# Designing a minibinder against a MoaD-related protein

The target is the molybdopterin cofactor biosynthesis MoaD-related C-terminal domain-containing protein from unclassified Chloroflexota.

Target sequence: MFQHIYELRSMPLWLLQIYLEEVNGILQENGWYIGPGWRAKIEKMNDFHIGSLSVGQVRLEWWGDEVANKEILPKLEQKMIRAGG

Starting minibinder: MMEYIRRAKAIVDRYGADPRRANREFERLVDELLRVNGAGDPETQAQAAFLRIIFNSYMSSWLEANQ

Here is the predicted structure of the unmutated complex.
Amino acid sequence: MFQHIYELRSMPLWLLQIYLEEVNGILQENGWYIGPGWRAKIEKMNDFHIGSLSVGQVRLEWWGDEVANKEILPKLEQKMIRAGG
Amino acid sequence: MMEYIRRAKAIVDRYGADPRRANREFERLVDELLRVNGAGDPETQAQAAFLRIIFNSYMSSWLEANQ
Repeated sequence: MFQHIYELRSMPLWLLQIYLEEVNGILQENGWYIGPGWRAKIEKMNDFHIGSLSVGQVRLEWWGDEVANKEILPKLEQKMIRAGG
Repeated sequence: MMEYIRRAKAIVDRYGADPRRANREFERLVDELLRVNGAGDPETQAQAAFLRIIFNSYMSSWLEANQ
């Protein structure tokens, strides 16, 4: 499996959870999301501020086989790009 | 743009306990903004990006305040 690490500004934890579920991830008791050929873990980071707005930051640790990284990860990346602007 | 901001805040107020539905309703609002104002227009894209920042911030604040 191949690792991909993302540090996402303007991404709250609750939204990344939704995105992982949209690509058929299932949250396990150990805190990992598991899907076909992949696993991912997310962690909240400190917020940053734009004027009076507080926006989330999250870290995504993704592990996927060649198929998941070719067919699933790009769909997740598209969601993350749109959410961050 | 102020009207879109008011509508985004209203989605949070109404659906904050259900972040999946709130996000779904918000994405419909963004789709409307893009359709009405022209998705190919860079200013419209910047407005959509700003609206997302506002919604995400308000939704996160709502969730934190109601846990």

Every structure here, and every gain, loss or tie in binding, is computed rather than measured.

## 1. P19Y/N23R/E27R

Problem: In binder helix 2, P19 grazes target W14 and I18, N23 rests on W14, and E27 brushes target Y19. What is the predicted verdict on P19Y/N23R/E27R?

Solution: Strongly detrimental, so the starting design remains the parent, the best design so far. No reliable complex emerges, and no single mutation can be blamed.

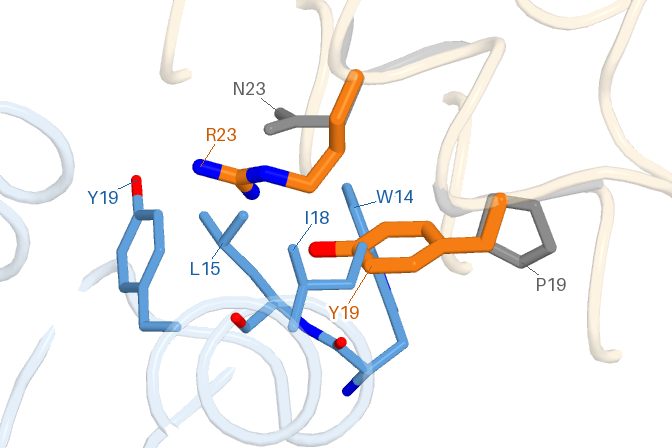
N23R and P19Y are overlaid on the parent's pose, with old side chains gray, new ones orange and target W14, L15, I18 and Y19 blue. Throughout, dashed lines are the polar contacts of just the one model drawn; the text counts only contacts that most of the models share.

## 2. P19S

Problem: Binder P19 lightly touches target W14 and I18. Does P19S alone enhance predicted binding?

Solution: No, it is greatly diminished, and the binder's placement becomes uncertain. Such light contacts do not explain the loss; proline may help shape the start of helix 2.

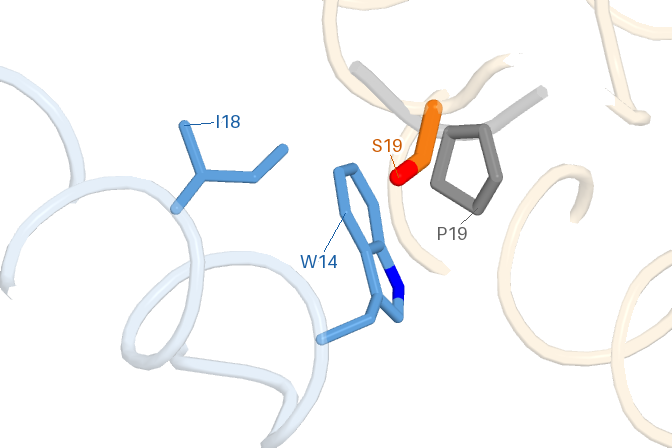
P19S is shown beside target W14 and I18.

## 3. S60T

Problem: S60, in binder helix 3, hydrogen-bonds to target W14. Is modelled binding better after S60T, or not?

Solution: Not better; it is about the same, and the parent stays. T60 makes the same bond, suggesting that the site accepts an extra methyl group beside the hydroxyl.

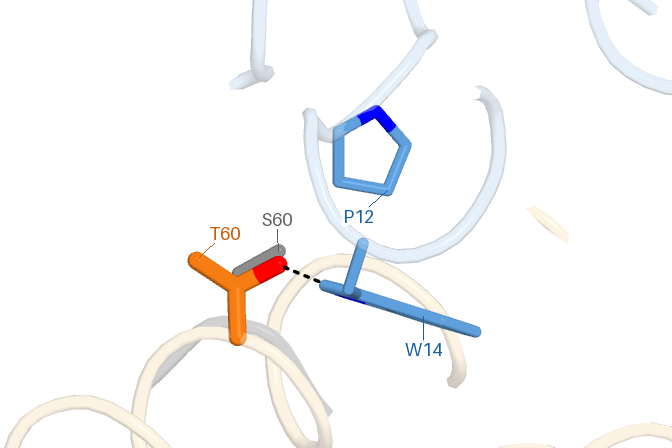
S60T appears with target P12 and W14.

## 4. P19W/F55Y/S57K

Problem: Binder P19 skims target W14 and I18. In helix 3, F55 lies against W14 and S57 hydrogen-bonds to the target's S54 backbone. What happens to binding with P19W/F55Y/S57K?

Solution: Predicted binding decreases sharply, leaving no trustworthy pose. Losing proline could suffice, given P19S, but the other mutations may contribute.

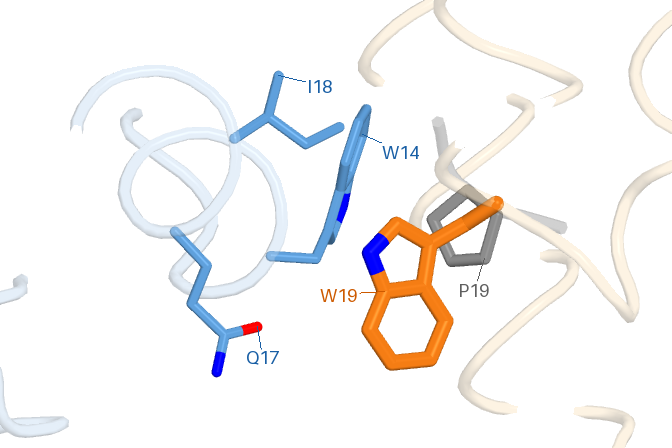
P19W is shown near target W14, Q17 and I18.

## 5. I53L/S60D

Problem: In binder helix 3, I53 grazes target S10, I50, L53 and V55, while S60 bonds to target W14. True or false: I53L/S60D would cost some predicted binding.

Solution: True, binding is predicted to weaken. Yet the leucine packs against target S10 and V55, D60 keeps the hydrogen bond, and binder P19 settles onto W14. These contacts do not explain the loss, though a charge beside the tryptophan may be costly.

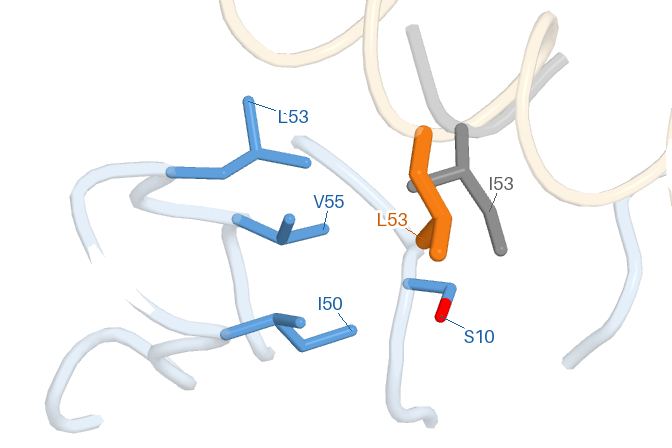
I53L appears among target S10, I50, L53 and V55.

## 6. R20A/E27D

Problem: In binder helix 2, R20 forms a salt bridge with target E21, and E27 just reaches target Y19. What is the predicted verdict on R20A/E27D?

Solution: Beneficial, and this mutant becomes the parent. A20 packs against target I18, while D27 lies against target R82 and makes a backbone hydrogen bond to it. R82 trades its contacts with binder R52 for a salt bridge with binder D31. Binder N23 shifts from target W14 to L15, and P19 packs against W14. The shorter side chains may let helix 2 seat better, though neither mutation is tested alone.

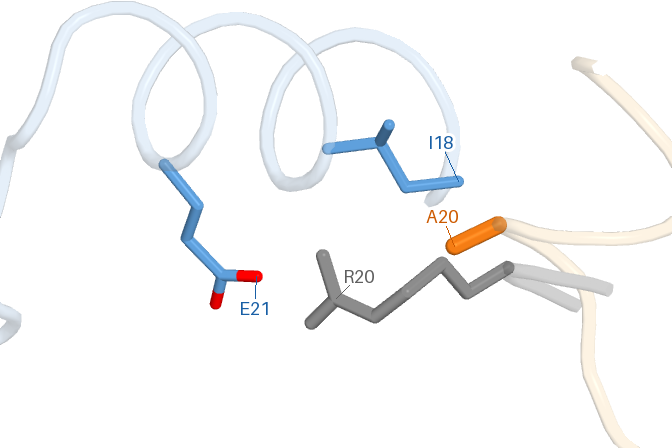
R20A is shown with target I18 and E21.

## 7. P19Q/N56D

Problem: Binder P19 now rests on target W14. N56, in helix 3, meets target P12 and hydrogen-bonds to the S10 backbone. Does P19Q/N56D enhance computed binding?

Solution: No, it is much diminished, with no dependable pose. Aspartate lacks asparagine's hydrogen-bond donor, which may compound the loss of proline.

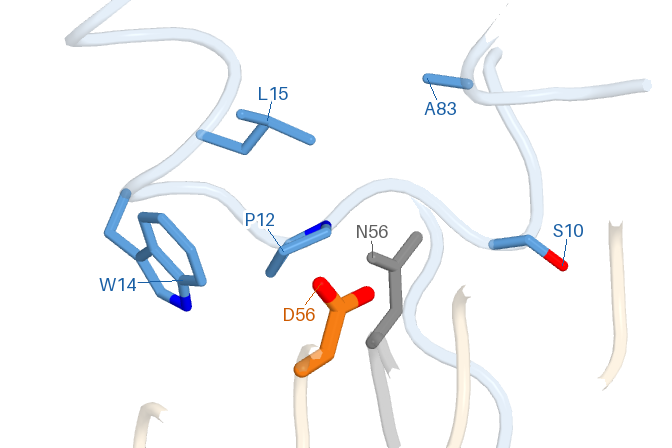
N56D appears with target S10, P12, W14, L15 and A83.

## 8. D27E/N56Y/S60D

Problem: Binder D27 engages target R82, N56 meets target S10 and P12, and S60 bonds to target W14. Is predicted binding better after D27E/N56Y/S60D, or not?

Solution: It is worse. E27 forms a salt bridge with R82, Y56 spreads over S10, P12, W14 and L15, and D60 keeps its bond. Binder N23 and R52 regain contacts with W14 and R82, respectively, but S57 loses its bond to target S54. Tyrosine's bulk or the charge at position 60 may unsettle helix 3.

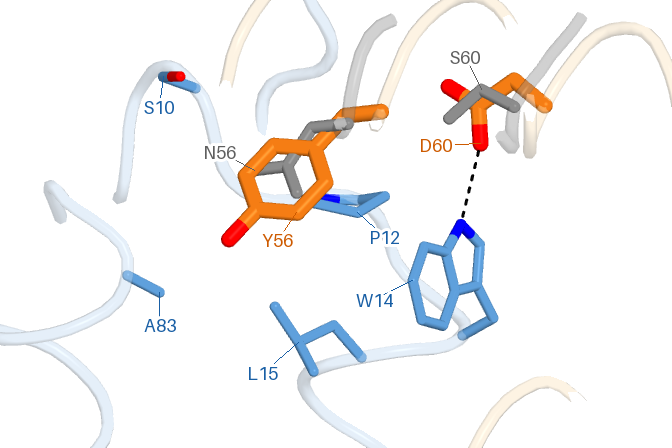
N56Y and S60D are shown with target S10, P12, W14, L15 and A83.

## 9. P19G/R52K/L63I

Problem: Binder P19 and helix 3's L63 both contact target W14, while R52 lies against target A83. Suppose P19G/R52K/L63I is introduced: what happens to binding?

Solution: Predicted binding falls steeply, and the binder cannot be placed reliably. Flexible glycine and beta-branched isoleucine might both disturb packing around W14, but their effects cannot be separated from that of R52K.

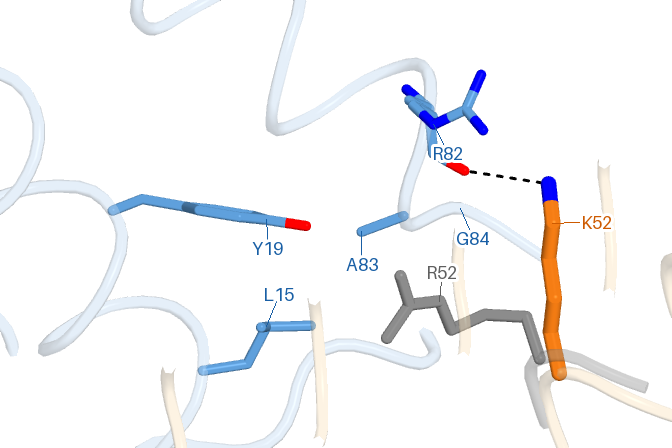
R52K appears with target L15, Y19, R82, A83 and G84.

## 10. P19L/V30A/S60D

Problem: Binder P19 and S60 contact target W14, and V30, in helix 2, brushes target R82. True or false: P19L/V30A/S60D would cost some modelled binding.

Solution: True, some is lost. L19 and D60 still contact W14, joined by binder N56, so a pose is possible without proline. However, A30 has no steady partner, and binder A20, N23 and S57 lose their holds on target I18, L15 and S54, respectively. S60D again accompanies a decline, making it suspect, though it is not isolated.

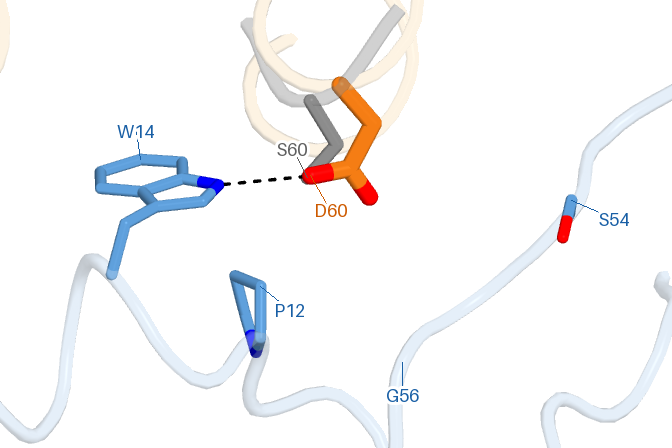
S60D is shown near target P12, W14, S54 and G56.

## 11. D31P/M59I

Problem: D31, in binder helix 2, pairs with target R82, and M59, in helix 3, leans on target W14. What is the predicted verdict on D31P/M59I?

Solution: Severely detrimental, with no credible complex. Proline removes the acid and probably distorts helix 2, while isoleucine may fit W14 less well than flexible methionine.

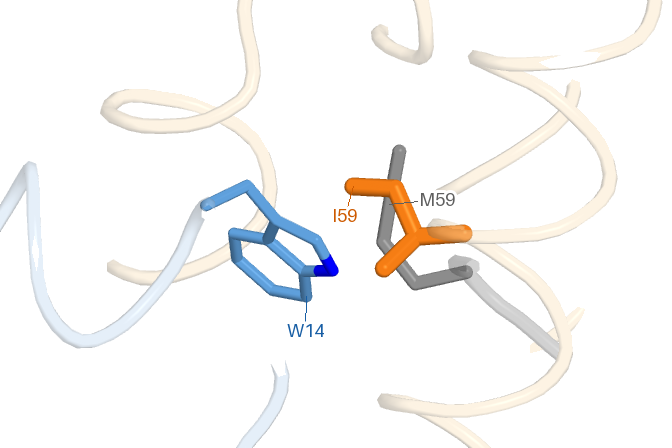
M59I appears beside target W14.

## 12. I53L/S57D/Y58R

Problem: In binder helix 3, I53 skims target S10, I50, L53 and V55, S57 bonds to the target's S54 backbone, and Y58 has no stable contact. Does I53L/S57D/Y58R enhance predicted binding?

Solution: Yes, and all three mutations enter the parent. The leucine packs against V55, and D57 keeps the S54 bond while resting on target L53. R58 finds no steady partner, and binder P19 eases off target W14. A closer fit along the target strand may explain the gain, but individual credit is unclear.

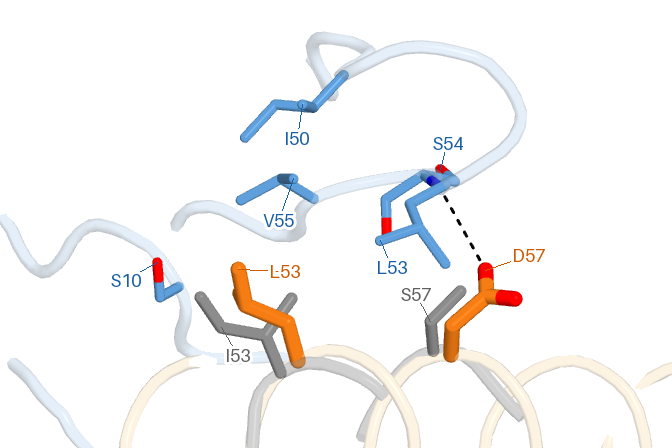
I53L and S57D are shown with target S10, I50, L53, S54 and V55.

## 13. A20E/D31Q/S60T

Problem: Binder A20 sits against target I18, D31 pairs with target R82, and S60 bonds to target W14. Is computed binding better after A20E/D31Q/S60T, or not?

Solution: No, it is worse. E20 only grazes I18, Q31 loses the salt bridge, and binder N23 and D27 release target L15 and R82. T60 keeps its bond and was neutral alone in an earlier parent, so the helix 2 mutations are the likelier cause.

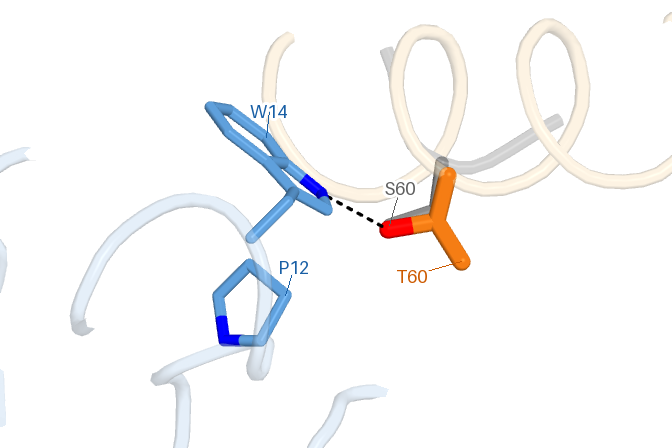
S60T appears beside target P12 and W14.

## 14. A20P/F50A/R52F

Problem: Binder A20 contacts target I18. In helix 3, F50 brushes target L53 and R52 rests on target A83. If A20P/F50A/R52F is introduced, what happens to binding?

Solution: It is predicted to drop drastically, and no clear pose remains. Proline could strain helix 2, F50A could loosen the binder's fold, or F52 could fit poorly near A83.

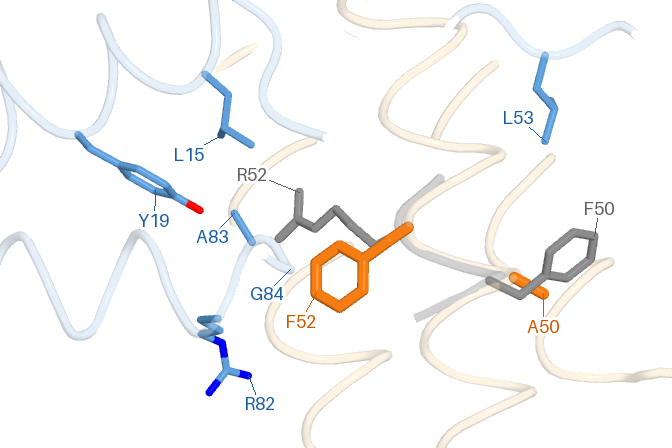
R52F and F50A are overlaid on the parent's pose, with target L15, Y19, L53, R82, A83 and G84.

## 15. S61K

Problem: S61, in binder helix 3, makes no lasting target contact. True or false: S61K would cost some predicted binding.

Solution: False; predicted binding improves, and this mutant becomes the parent. K61 hydrogen-bonds to the backbone of target S52, in a loop. Lysine probably spans a gap that serine cannot.

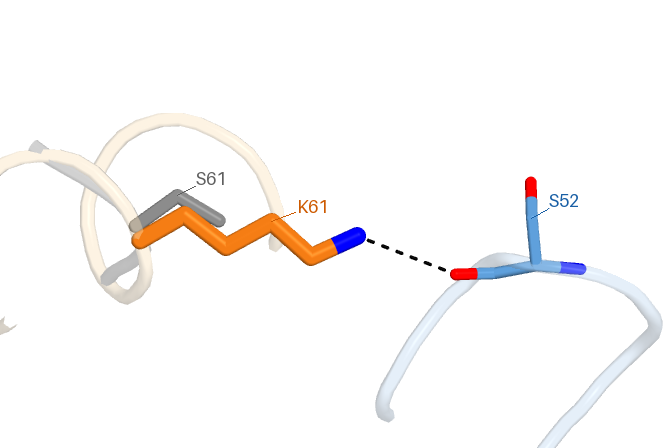
S61K is shown with target S52.

## 16. P19Y/N56M/D57T

Problem: Binder P19 grazes target W14 and I18, N56 lies against target P12 and W14, and D57 engages target L53 and S54. What is the predicted verdict on P19Y/N56M/D57T?

Solution: Highly detrimental, so the parent stays. Without a reliable pose the cause is uncertain, but losing proline while altering two contact residues may disturb both helices.

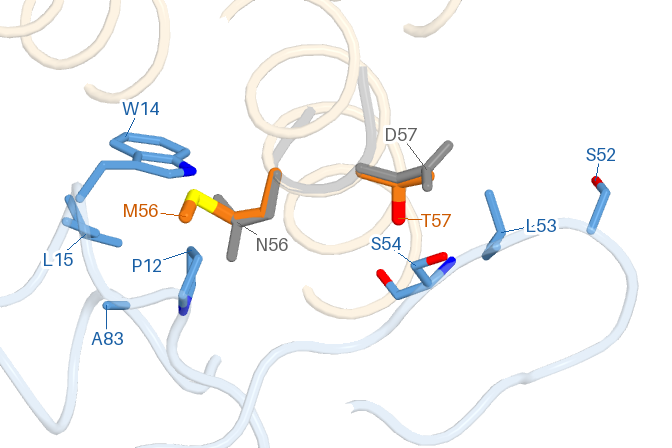
N56M and D57T are overlaid on the parent's pose, with target P12, W14, L15, S52, L53, S54 and A83.

## The best design and its lessons

Mutant 15, carrying R20A/E27D/I53L/S57D/Y58R/S61K, is the best overall. It is predicted to bind far better than the start, with a confidently modelled interface.

Final sequence: MMEYIRRAKAIVDRYGADPARANREFDRLVDELLRVNGAGDPETQAQAAFLRLIFNDRMSKWLEANQ

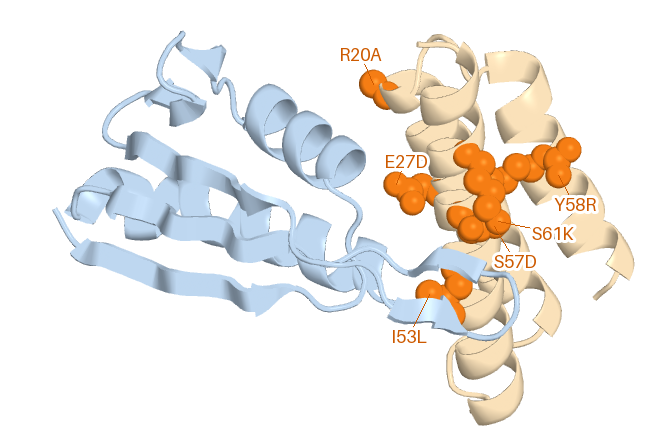
The final complex shows the target in pale blue and the binder in pale orange, with side chains that differ from the start as orange spheres.

On binder helix 2, the predictions favor a small nonpolar residue at 20 against target I18, asparagine at 23 against target L15, and aspartates at 27 and 31, both forming salt bridges with target R82.

On helix 3, they favor surrounding target W14 with hydrophobic M59 and L63, a small hydroxyl side chain at 60, and N56, which also meets target P12. Binder R52 rests on target A83. Along the target strand, binder L53 covers V55, while binder I54 and D57 pack against target L53. D57 and the long K61 hydrogen-bond to the target backbone at S54 and S52, respectively.

The predictions argue against replacing binder P19, since every mutant that does so fares worse, although only serine is tested alone. More tentatively, because these mutations always come with others, they disfavor aspartate at 60, replacing N56, removing the acid at 31, and adding prolines to helix 2.